Side-chain replacements in a nanobody against a DUF4248 protein

The starting design is a nanobody of 125 residues, set against a DUF4248 domain-containing protein from Spirosoma arboris.

Target sequence: MALYKYRACFMTDIAKRAGYNDVTLFQCCLTPDDWIEMIKLGWVPYRKKMNPPVVQYLMDKFVPGYDH

Starting nanobody: QVQLQESGGGLVQAGGSLRLSCAASGRTDSIKTMGWFRQAPGKEREFVATIIWDVGITYYTDSVKGRFTISRDNAKNTVYLQMNSLKPDDTAVYYCAAVSGTLGSGTPDDDVDYWGQGTQVTVSS

Predicted starting complex, target first:
């Protein structure tokens, strides 16, 4: 049973769904608490691919109502 | 293009301290994180510590928590690794690493965009 709604993907994928043309602009919207939460959810800060718990966190916060 | 230059390695007795430095030059404005990996003889390169450049948030592998501290000097584009309470198991070549990472791609082994040449740390008992 899948525990999370989203599979692993890249920050650029999330930024695009949030309406940003530039992932850097999306990343500037993340607060220090967001980066800390991503780490708590299992992201290792040198990794480019976001694991499913991190994807769910970001999608829930910045792309509410996304179907899938 | 980014060049990374490590310094500060050497021989130290167990329980001692060393401070590694890594200076970044070139197109450093795209760097998102910097950090350190290490490789002991006969082992795969392993993650040690990283710092998220813009926010200063740090992350460490479990075996070095409480003993190693990564920090950044913004004006010099330089990261440091203060290594305290060193153990023989810390003996390795330490590599500076940088991720310019505004783009998603690759495998975990391909996530680091730039590597330094490495500096040897040897901890004797």
């Amino acid at each position: 049973m899948a525990l999370y709604k989203y599979r692993a993907c890249f920050m650029t994928d999330i930024a695009k769904r949030a309406g940003y043309n530039d992932v850097t602009l999306f990343q500037c919207c993340l607060t220090p608490d967001d980066w800390i939460e991503m780490i708590k959810l299992g992201w290792v800060p040198y990794r480019k691919k976001m694991n499913p718990p991190v994807v769910q966190y970001l999608m829930d916060k910045f792309v509410p109502g996304y179907d899938h | 293009q980014v060049q990374l230059q490590e310094s500060g390695g050497g021989l130290v007795q167990a329980g001692g301290s060393l401070r590694l430095s890594c200076a970044a030059s070139g197109r450093t404005d795209s760097i998102k994180t910097m950090g350190w990996f290490r490789q002991a003889p006969g082992k795969e390169r392993e993650f040690v510590a990283t710092i998220i450049w813009d926010v200063g948030i740090t992350y460490y592998t479990d075996s070095v928590k409480g003993r190693f501290t990564i920090s950044r000097d913004n004006a010099k584009n330089t990261v440091y690794l203060q290594m305290n309470s060193l153990k023989p198991d810390d003996t390795a070549v330490y590599y500076c690493a940088a991720v310019s990472g505004t783009l998603g791609s690759g495998t975990p082994d391909d996530d680091v965009d730039y590597w330094g040449q490495g500096t040897q740390v040897t901890v004797s008992s």

Numbering runs sequentially along each chain, and residues belong to the nanobody unless marked as the target's. The nanobody sits across a target loop running from W43 to K48 and the helical surface beside it. Framework residues F37 and F47 lie against target Y46. CDR2 covers a nonpolar patch that includes target W35, I39 and P45, while D111 and D113 of CDR3 form salt bridges with target R47 and K48. In CDR1, K32 hydrogen-bonds to target Q27.

All structures here are predictions, and every change in binding is a computational model's assessment of them rather than a measurement. Each design is made from, and compared with, the best one so far, called the parent.

The first design replaces I with L at position 57 and D with T at position 111. It is far less likely to bind, by the model, and no reliable complex emerges. I57 rests against target P32 and I36, and D111 lies along target Y46 to K48. Threonine cannot keep the salt bridge to target R47, a plausible cost, although leucine's different branching may also matter.

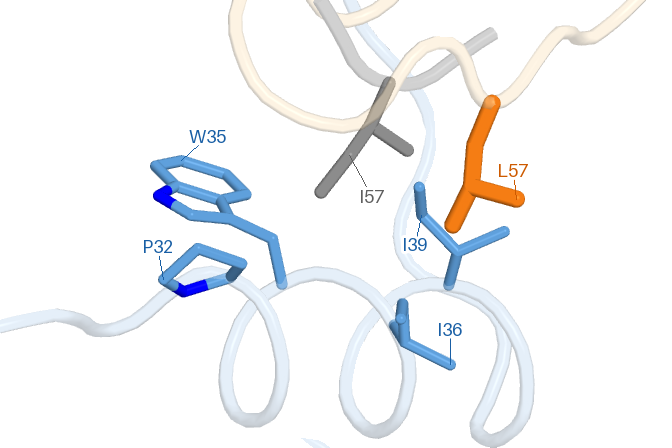
I to L at position 57 near target P32, W35, I36 and I39, with the old side chain gray, the new one orange and target residues blue. These views use one predicted model apiece and draw its polar contacts as dashes; a bond that most other predictions lack is treated as absent in the text.

Next come T to P at position 50, S to Y at 105 and D to E at 113. Predicted binding is much weaker, with no dependable placement. Proline may distort the strand where T50 meets target P45, tyrosine adds bulk where S105 only grazes target F10 and K48, and glutamate lengthens the salt-bridge partner of target K48. Any of these could be responsible.

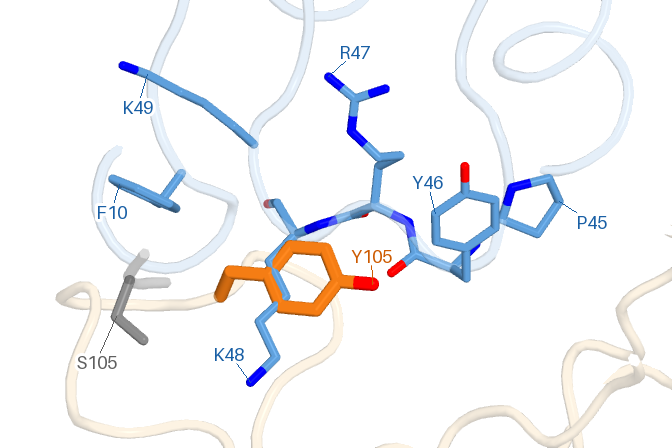
S to Y at position 105, laid onto the parent's pose, with target F10 and P45 to K49.

With T to S at position 102 and L to I at 103, the design is about as likely to bind as before, by the model. The old side chains only brush the target, around T12, and the new ones make similarly light contacts, including target K48. Such loose positions appear to tolerate conservative replacements. The starting design remains the parent.

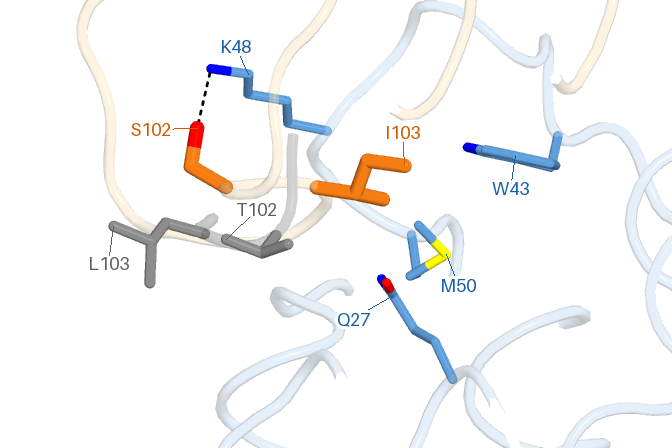
T to S at position 102 and L to I at 103, with the parent laid onto the new pose, near target Q27, W43, K48 and M50.

Replacing K with L at position 32 and V with E at 99 gives a design predicted to bind more tightly. Position 32 trades its hydrogen bond to target Q27 for contact with target W35, whose large ring suits a nonpolar partner. E99 keeps valine's contacts with target Y46 and K48 and adds a hydrogen bond to the backbone of the former. T50 also gains a hydrogen bond to target Y46, and R27 a salt bridge to target D22, though I52 and I57 lose some packing. Credit cannot be divided between the replacements, and both pass into the new parent.

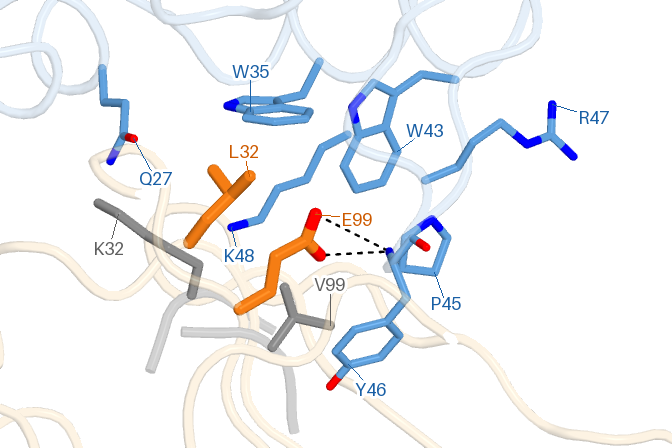
K to L at position 32 and V to E at 99, with target Q27, W35, W43 and P45 to K48.

The next design combines G to R at position 35, Y to Q at 59 and S to F at 105. The model finds it far less likely to bind and cannot place it with confidence. G35 lies close to target Y46, where arginine may have no room. Glutamine removes the ring that covers target I39, W43 and P45, while position 105 has no stable contact to lose.

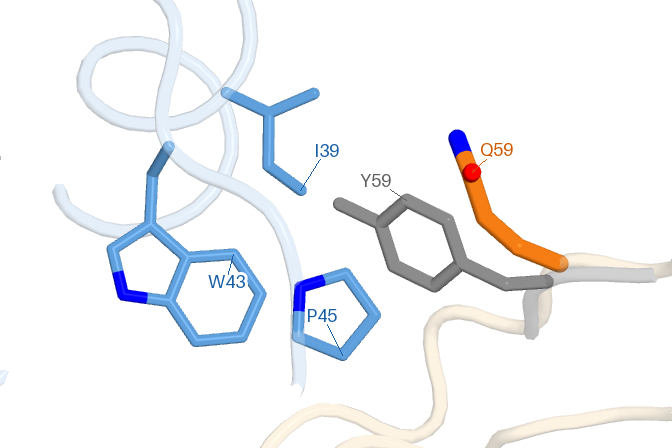
Y to Q at position 59, laid onto the parent's pose, with target I39, W43 and P45.

Three replacements in CDR3, G to D at position 101, S to Q at 105 and D to L at 110, are predicted to weaken binding. G101 lightly touches target T12, V23 and Q27, and D110 grazes target Y46, but none of the new residues holds a contact. The pose shifts, separating R27 from target D22, I57 from target I39 and T102 from target V23. The loop may need glycine's flexibility at 101.

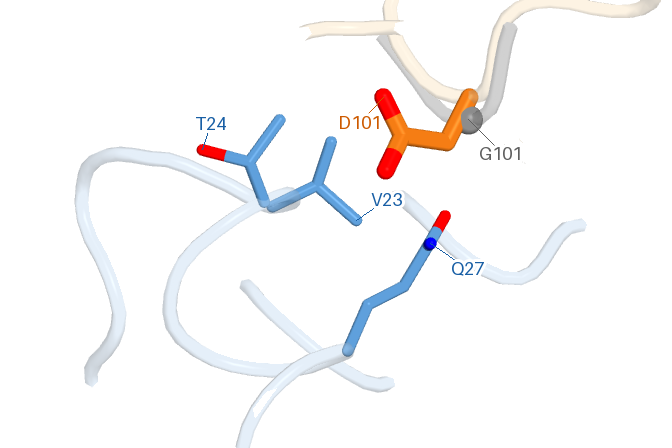
G to D at position 101, with target V23, T24 and Q27.

After D to F at position 110 and V to F at 112, the design is much less likely to bind, by the model, and has no trustworthy pose. V112 already sits against target Y46, with D110 at its edge. Aromatic rings often pair well, but two more may overcrowd a tyrosine that is already surrounded.

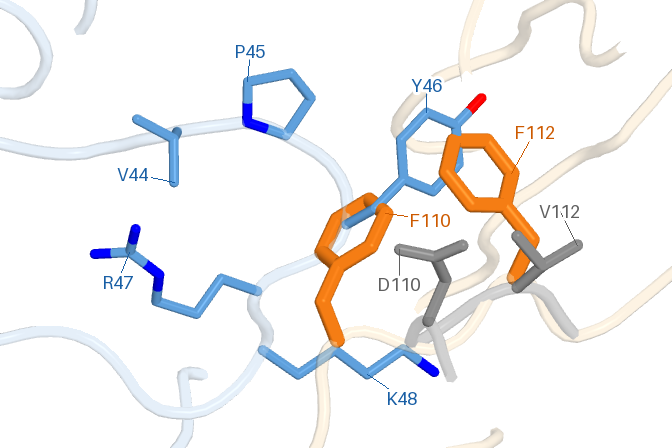
D to F at position 110 and V to F at 112, laid onto the parent's pose, with target V44 to K48.

Another design carries E to W at position 99 and L to S at 103. It is predicted to bind far more weakly, and its placement is uncertain. Tryptophan puts a bulky ring where glutamate hydrogen-bonds to the backbone of target Y46. L103 bonds to target K48 through its own backbone, which serine could also do, so position 99 is the likelier cause.

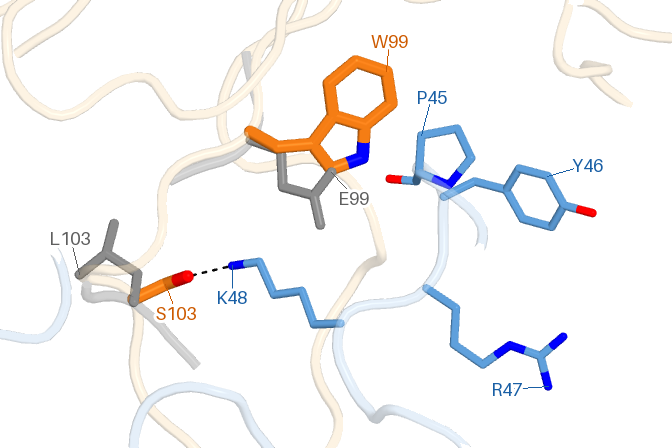
E to W at position 99 and L to S at 103, with target P45 to K48.

Changing T to E at position 33 and Y to S at 59 makes binding far less likely, by the model, which finds no convincing complex. T33 just reaches target W43, P45 and Y46, a largely nonpolar surface that would poorly accommodate a buried charge. Serine is also too short to cover target I39 and P45 as Y59 does.

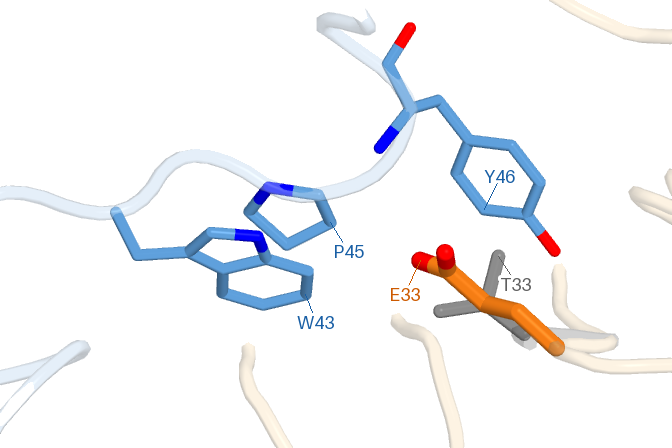
T to E at position 33, with target W43, P45 and Y46.

The pair S to V at position 30 and T to L at 33 is predicted to tighten binding. Leucine nestles against target W43, P45 and Y46, which threonine scarcely reaches. Nearby, the backbone of G35 gains a hydrogen bond to target Y46 and F47 meets target P45, although the R27 salt bridge and some CDR2 contacts go. V30 only skims target T24, so the contacts suggest that L33 contributes more. This design becomes the parent.

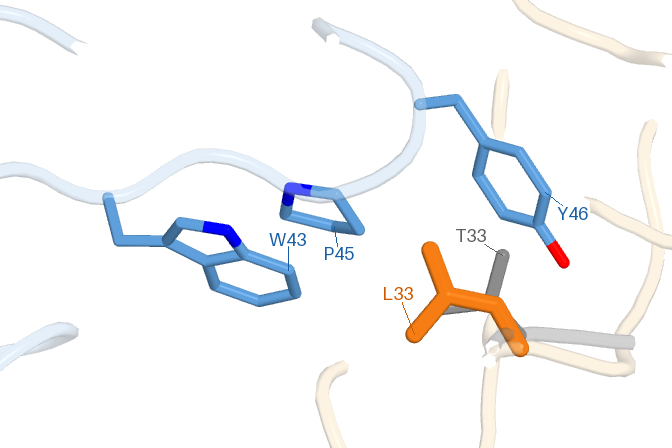
T to L at position 33, with target W43, P45 and Y46.

With S to D at position 100, G to T at 104 and S to Q at 105, the nanobody is more likely to bind, by the model. Threonine supplies a side chain to lie against target F10 and T12, where glycine has only a glancing contact with the former. D100 and Q105 come lightly within reach of target K48, whose charge suits acidic and polar neighbors. The backbone of G101 also gains a hydrogen bond to target Q27. All three replacements are carried forward.

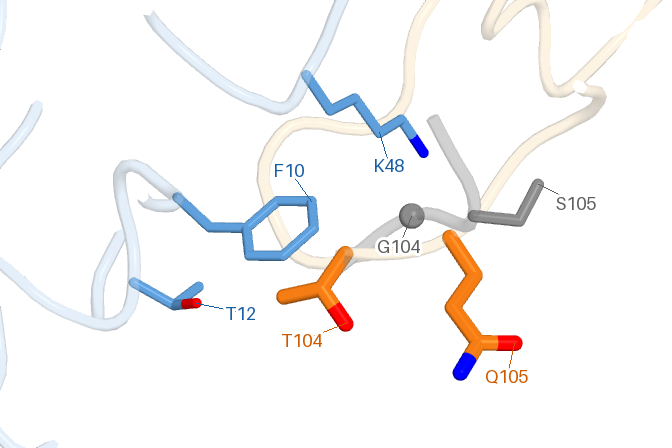
G to T at position 104 and S to Q at 105, with target F10, T12 and K48.

The replacements D to N at position 54 and L to I at 103 leave predicted binding essentially unchanged. Position 54 loses only a faint contact with target C28. Isoleucine keeps the hydrogen bond to target K48, as expected for a bond made by the backbone. The parent stays as it is.

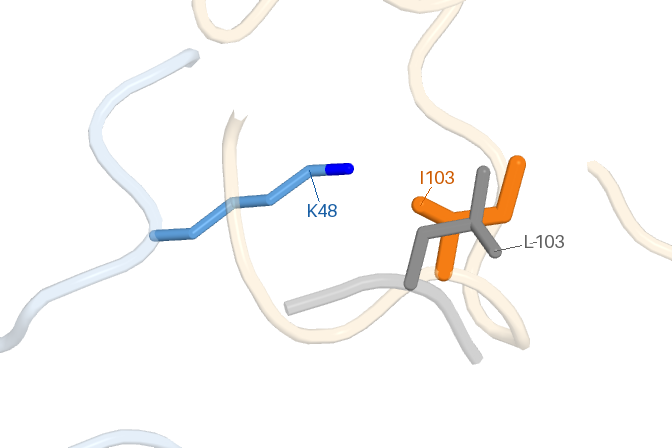
L to I at position 103, with target K48.

Next, L goes to V at position 33, I to T at 57 and L to V at 103. The result is predicted to bind much more weakly, with no reliable pose. Valine shortens the side chain facing target W43, P45 and Y46, and threonine brings a hydroxyl to the nonpolar target P32 and I36. Both could loosen the packing, whereas the backbone bond at 103 need not change.

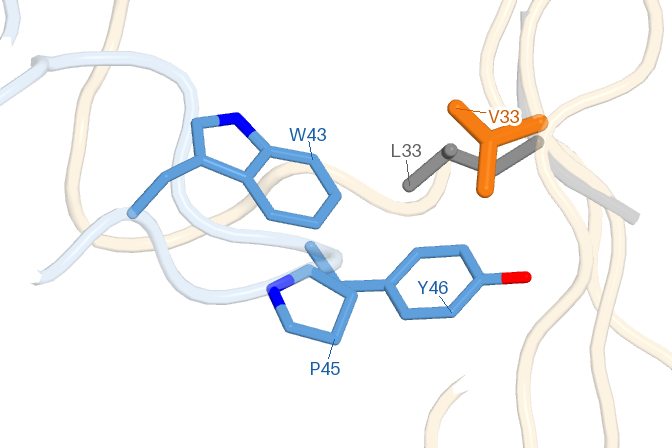
L to V at position 33, laid onto the parent's pose, with target W43, P45 and Y46.

Pairing L to V at position 33 with A to R at 98 gives a design less likely to bind, by the model. V33 still meets target P45 and Y46 but falls short of target W43. R98, like alanine, merely grazes target Y46. Despite new contacts from V30 and A97, F47 leaves target P45 and G101 loses its bond to target Q27. Reach at position 33 seems to matter, though arginine may share the blame.

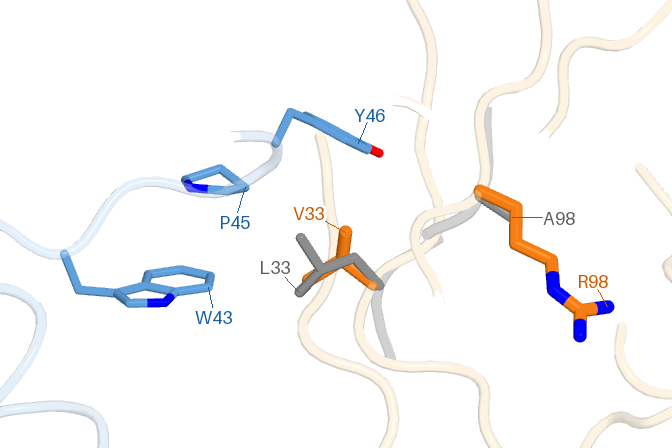
L to V at position 33 and A to R at 98, with target W43, P45 and Y46.

A design with L to H at position 33, Y to M at 59 and T to G at 102 is predicted to bind about as tightly as the parent. Histidine's ring reaches the same target residues as leucine, and methionine covers target I39, W43 and P45, suggesting that both can stand in. Glycine loosens the contact with target V23. G35 and T50 lose their hydrogen bonds to target Y46, while A97 gains one. The parent is retained.

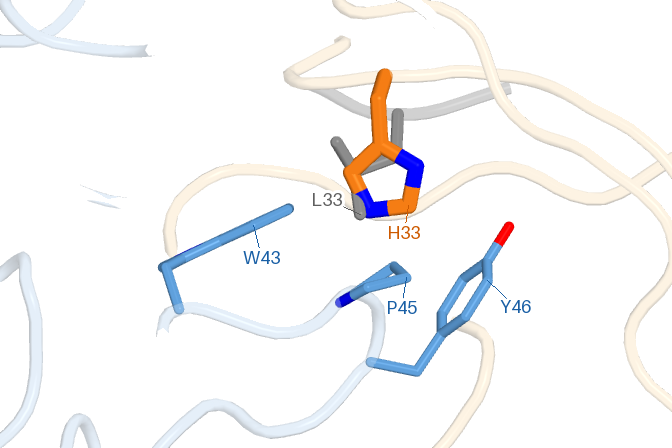
L to H at position 33, with target W43, P45 and Y46.

Changing D to S at position 29, D to N at 54 and T to S at 107 yields tighter predicted binding. The contacts do not explain why. S29 newly brushes target T24, N54 adds a light touch on target Q27 to that on target C28, position 107 has no steady partner, and I57 loses target I36. Removing two negative charges at the rim may help, although N54 brought no gain when paired with I103. This design is the new parent.

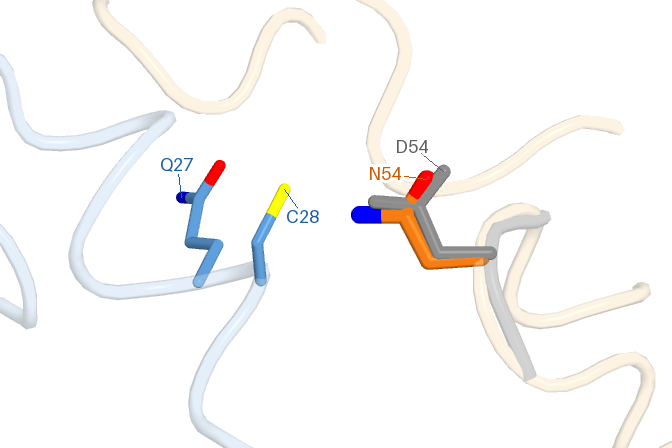
D to N at position 54, with target Q27 and C28.

With L to N at position 33, E to V at 99 and L to I at 103, binding becomes far less likely, by the model. Asparagine hydrogen-bonds to the backbone of target P45 but gives up target W43 and Y46. Valine keeps only target K48, and G35 also loses its bond to target Y46. I103 preserves its backbone bond and was tolerated earlier, which points to positions 33 and 99.

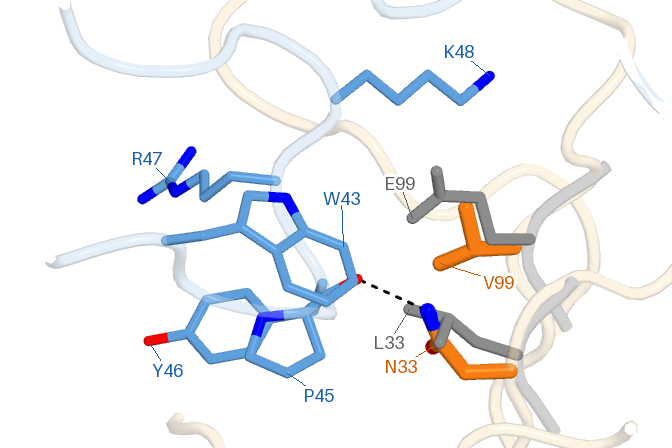
L to N at position 33 and E to V at 99, with target W43 and P45 to K48.

Replacing L with R at position 33 and D with N at 111 is predicted to weaken binding greatly. Of leucine's partners, arginine keeps only target W43. D111 lies along target Y46 to K48, bonding backbone to backbone with the tyrosine and also to the lysine's backbone, whereas N111 retains only packing against target Y46. Although similar in size, the neutral amide seems a poor substitute beside this basic loop, but its effect cannot be separated from arginine's.

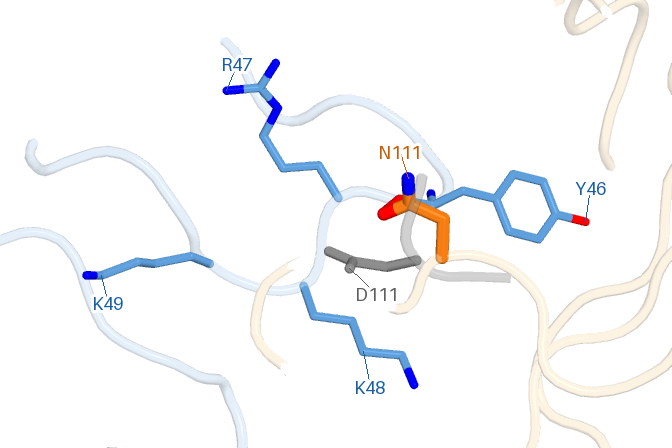
D to N at position 111, with target Y46 to K49.

The combination of E to D at position 99 and V to L at 112 is also predicted to bind far more weakly. The shorter aspartate forms a salt bridge with target K48 but loses glutamate's packing and its bond to the backbone of target Y46. L112 still meets that tyrosine, yet G35 loses its bond to it, and F47 and T50 leave target P45. A new salt bridge apparently cannot make up for a poorer fit around the loop.

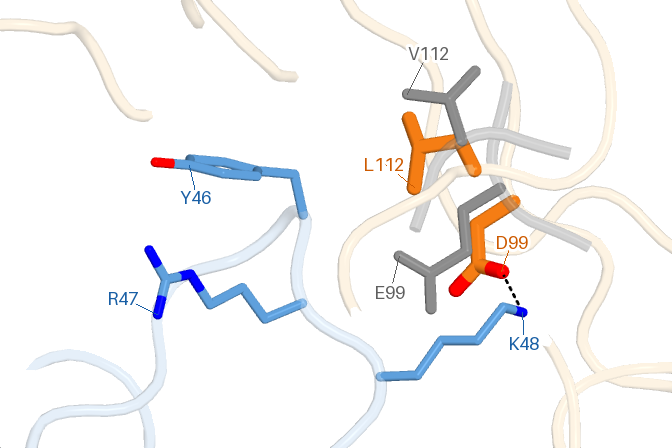
E to D at position 99 and V to L at 112, with target Y46, R47 and K48.

The best design is therefore the last parent, which differs from the start by S29, V30, L32, L33, N54, E99, D100, T104, Q105 and S107. It is predicted to bind far more tightly than the starting nanobody, and its interface is modelled with confidence.

Final nanobody: QVQLQESGGGLVQAGGSLRLSCAASGRTSVILLMGWFRQAPGKEREFVATIIWNVGITYYTDSVKGRFTISRDNAKNTVYLQMNSLKPDDTAVYYCAAEDGTLTQGSPDDDVDYWGQGTQVTVSS

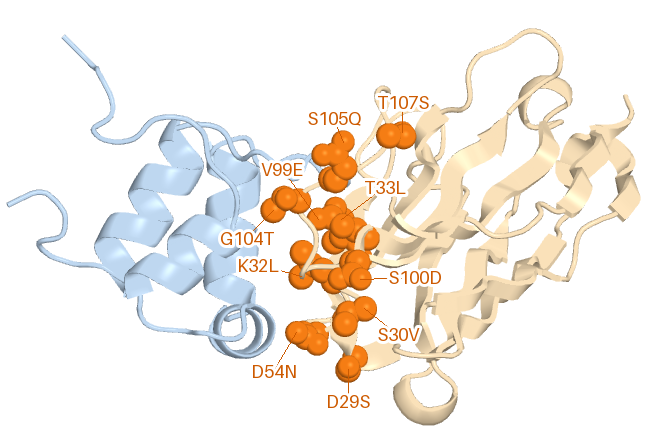
The final complex, with the target pale blue, the nanobody pale orange and side chains that differ from the start as orange spheres.

The predictions favor a binder that closely encloses target Y46 and follows the backbone around it. F37, F47, T50 and V112 surround that ring, with G35 leaving room. Glutamate at 99 has the length to bond to the target backbone, and aspartates at 111 and 113 complement the basic stretch at target R47 and K48. Position 33 appears to need an uncharged side chain that spans target W43, P45 and Y46, such as leucine or perhaps histidine. L32, I52, V55 and I57 provide nonpolar cover around target W35 and P32, and position 59 suits tyrosine or methionine over target I39. At the edge, G101 bonds to target Q27 and T104 rests on target F10 and T12, while positions 102 and 103 accept some variation.

Since the replacements come in groups, the cautions are inferences. The model disfavors designs with short or charged residues at 33, polar residues at 59, a different side chain in place of E99, a neutral residue at 111, or added bulk around target Y46.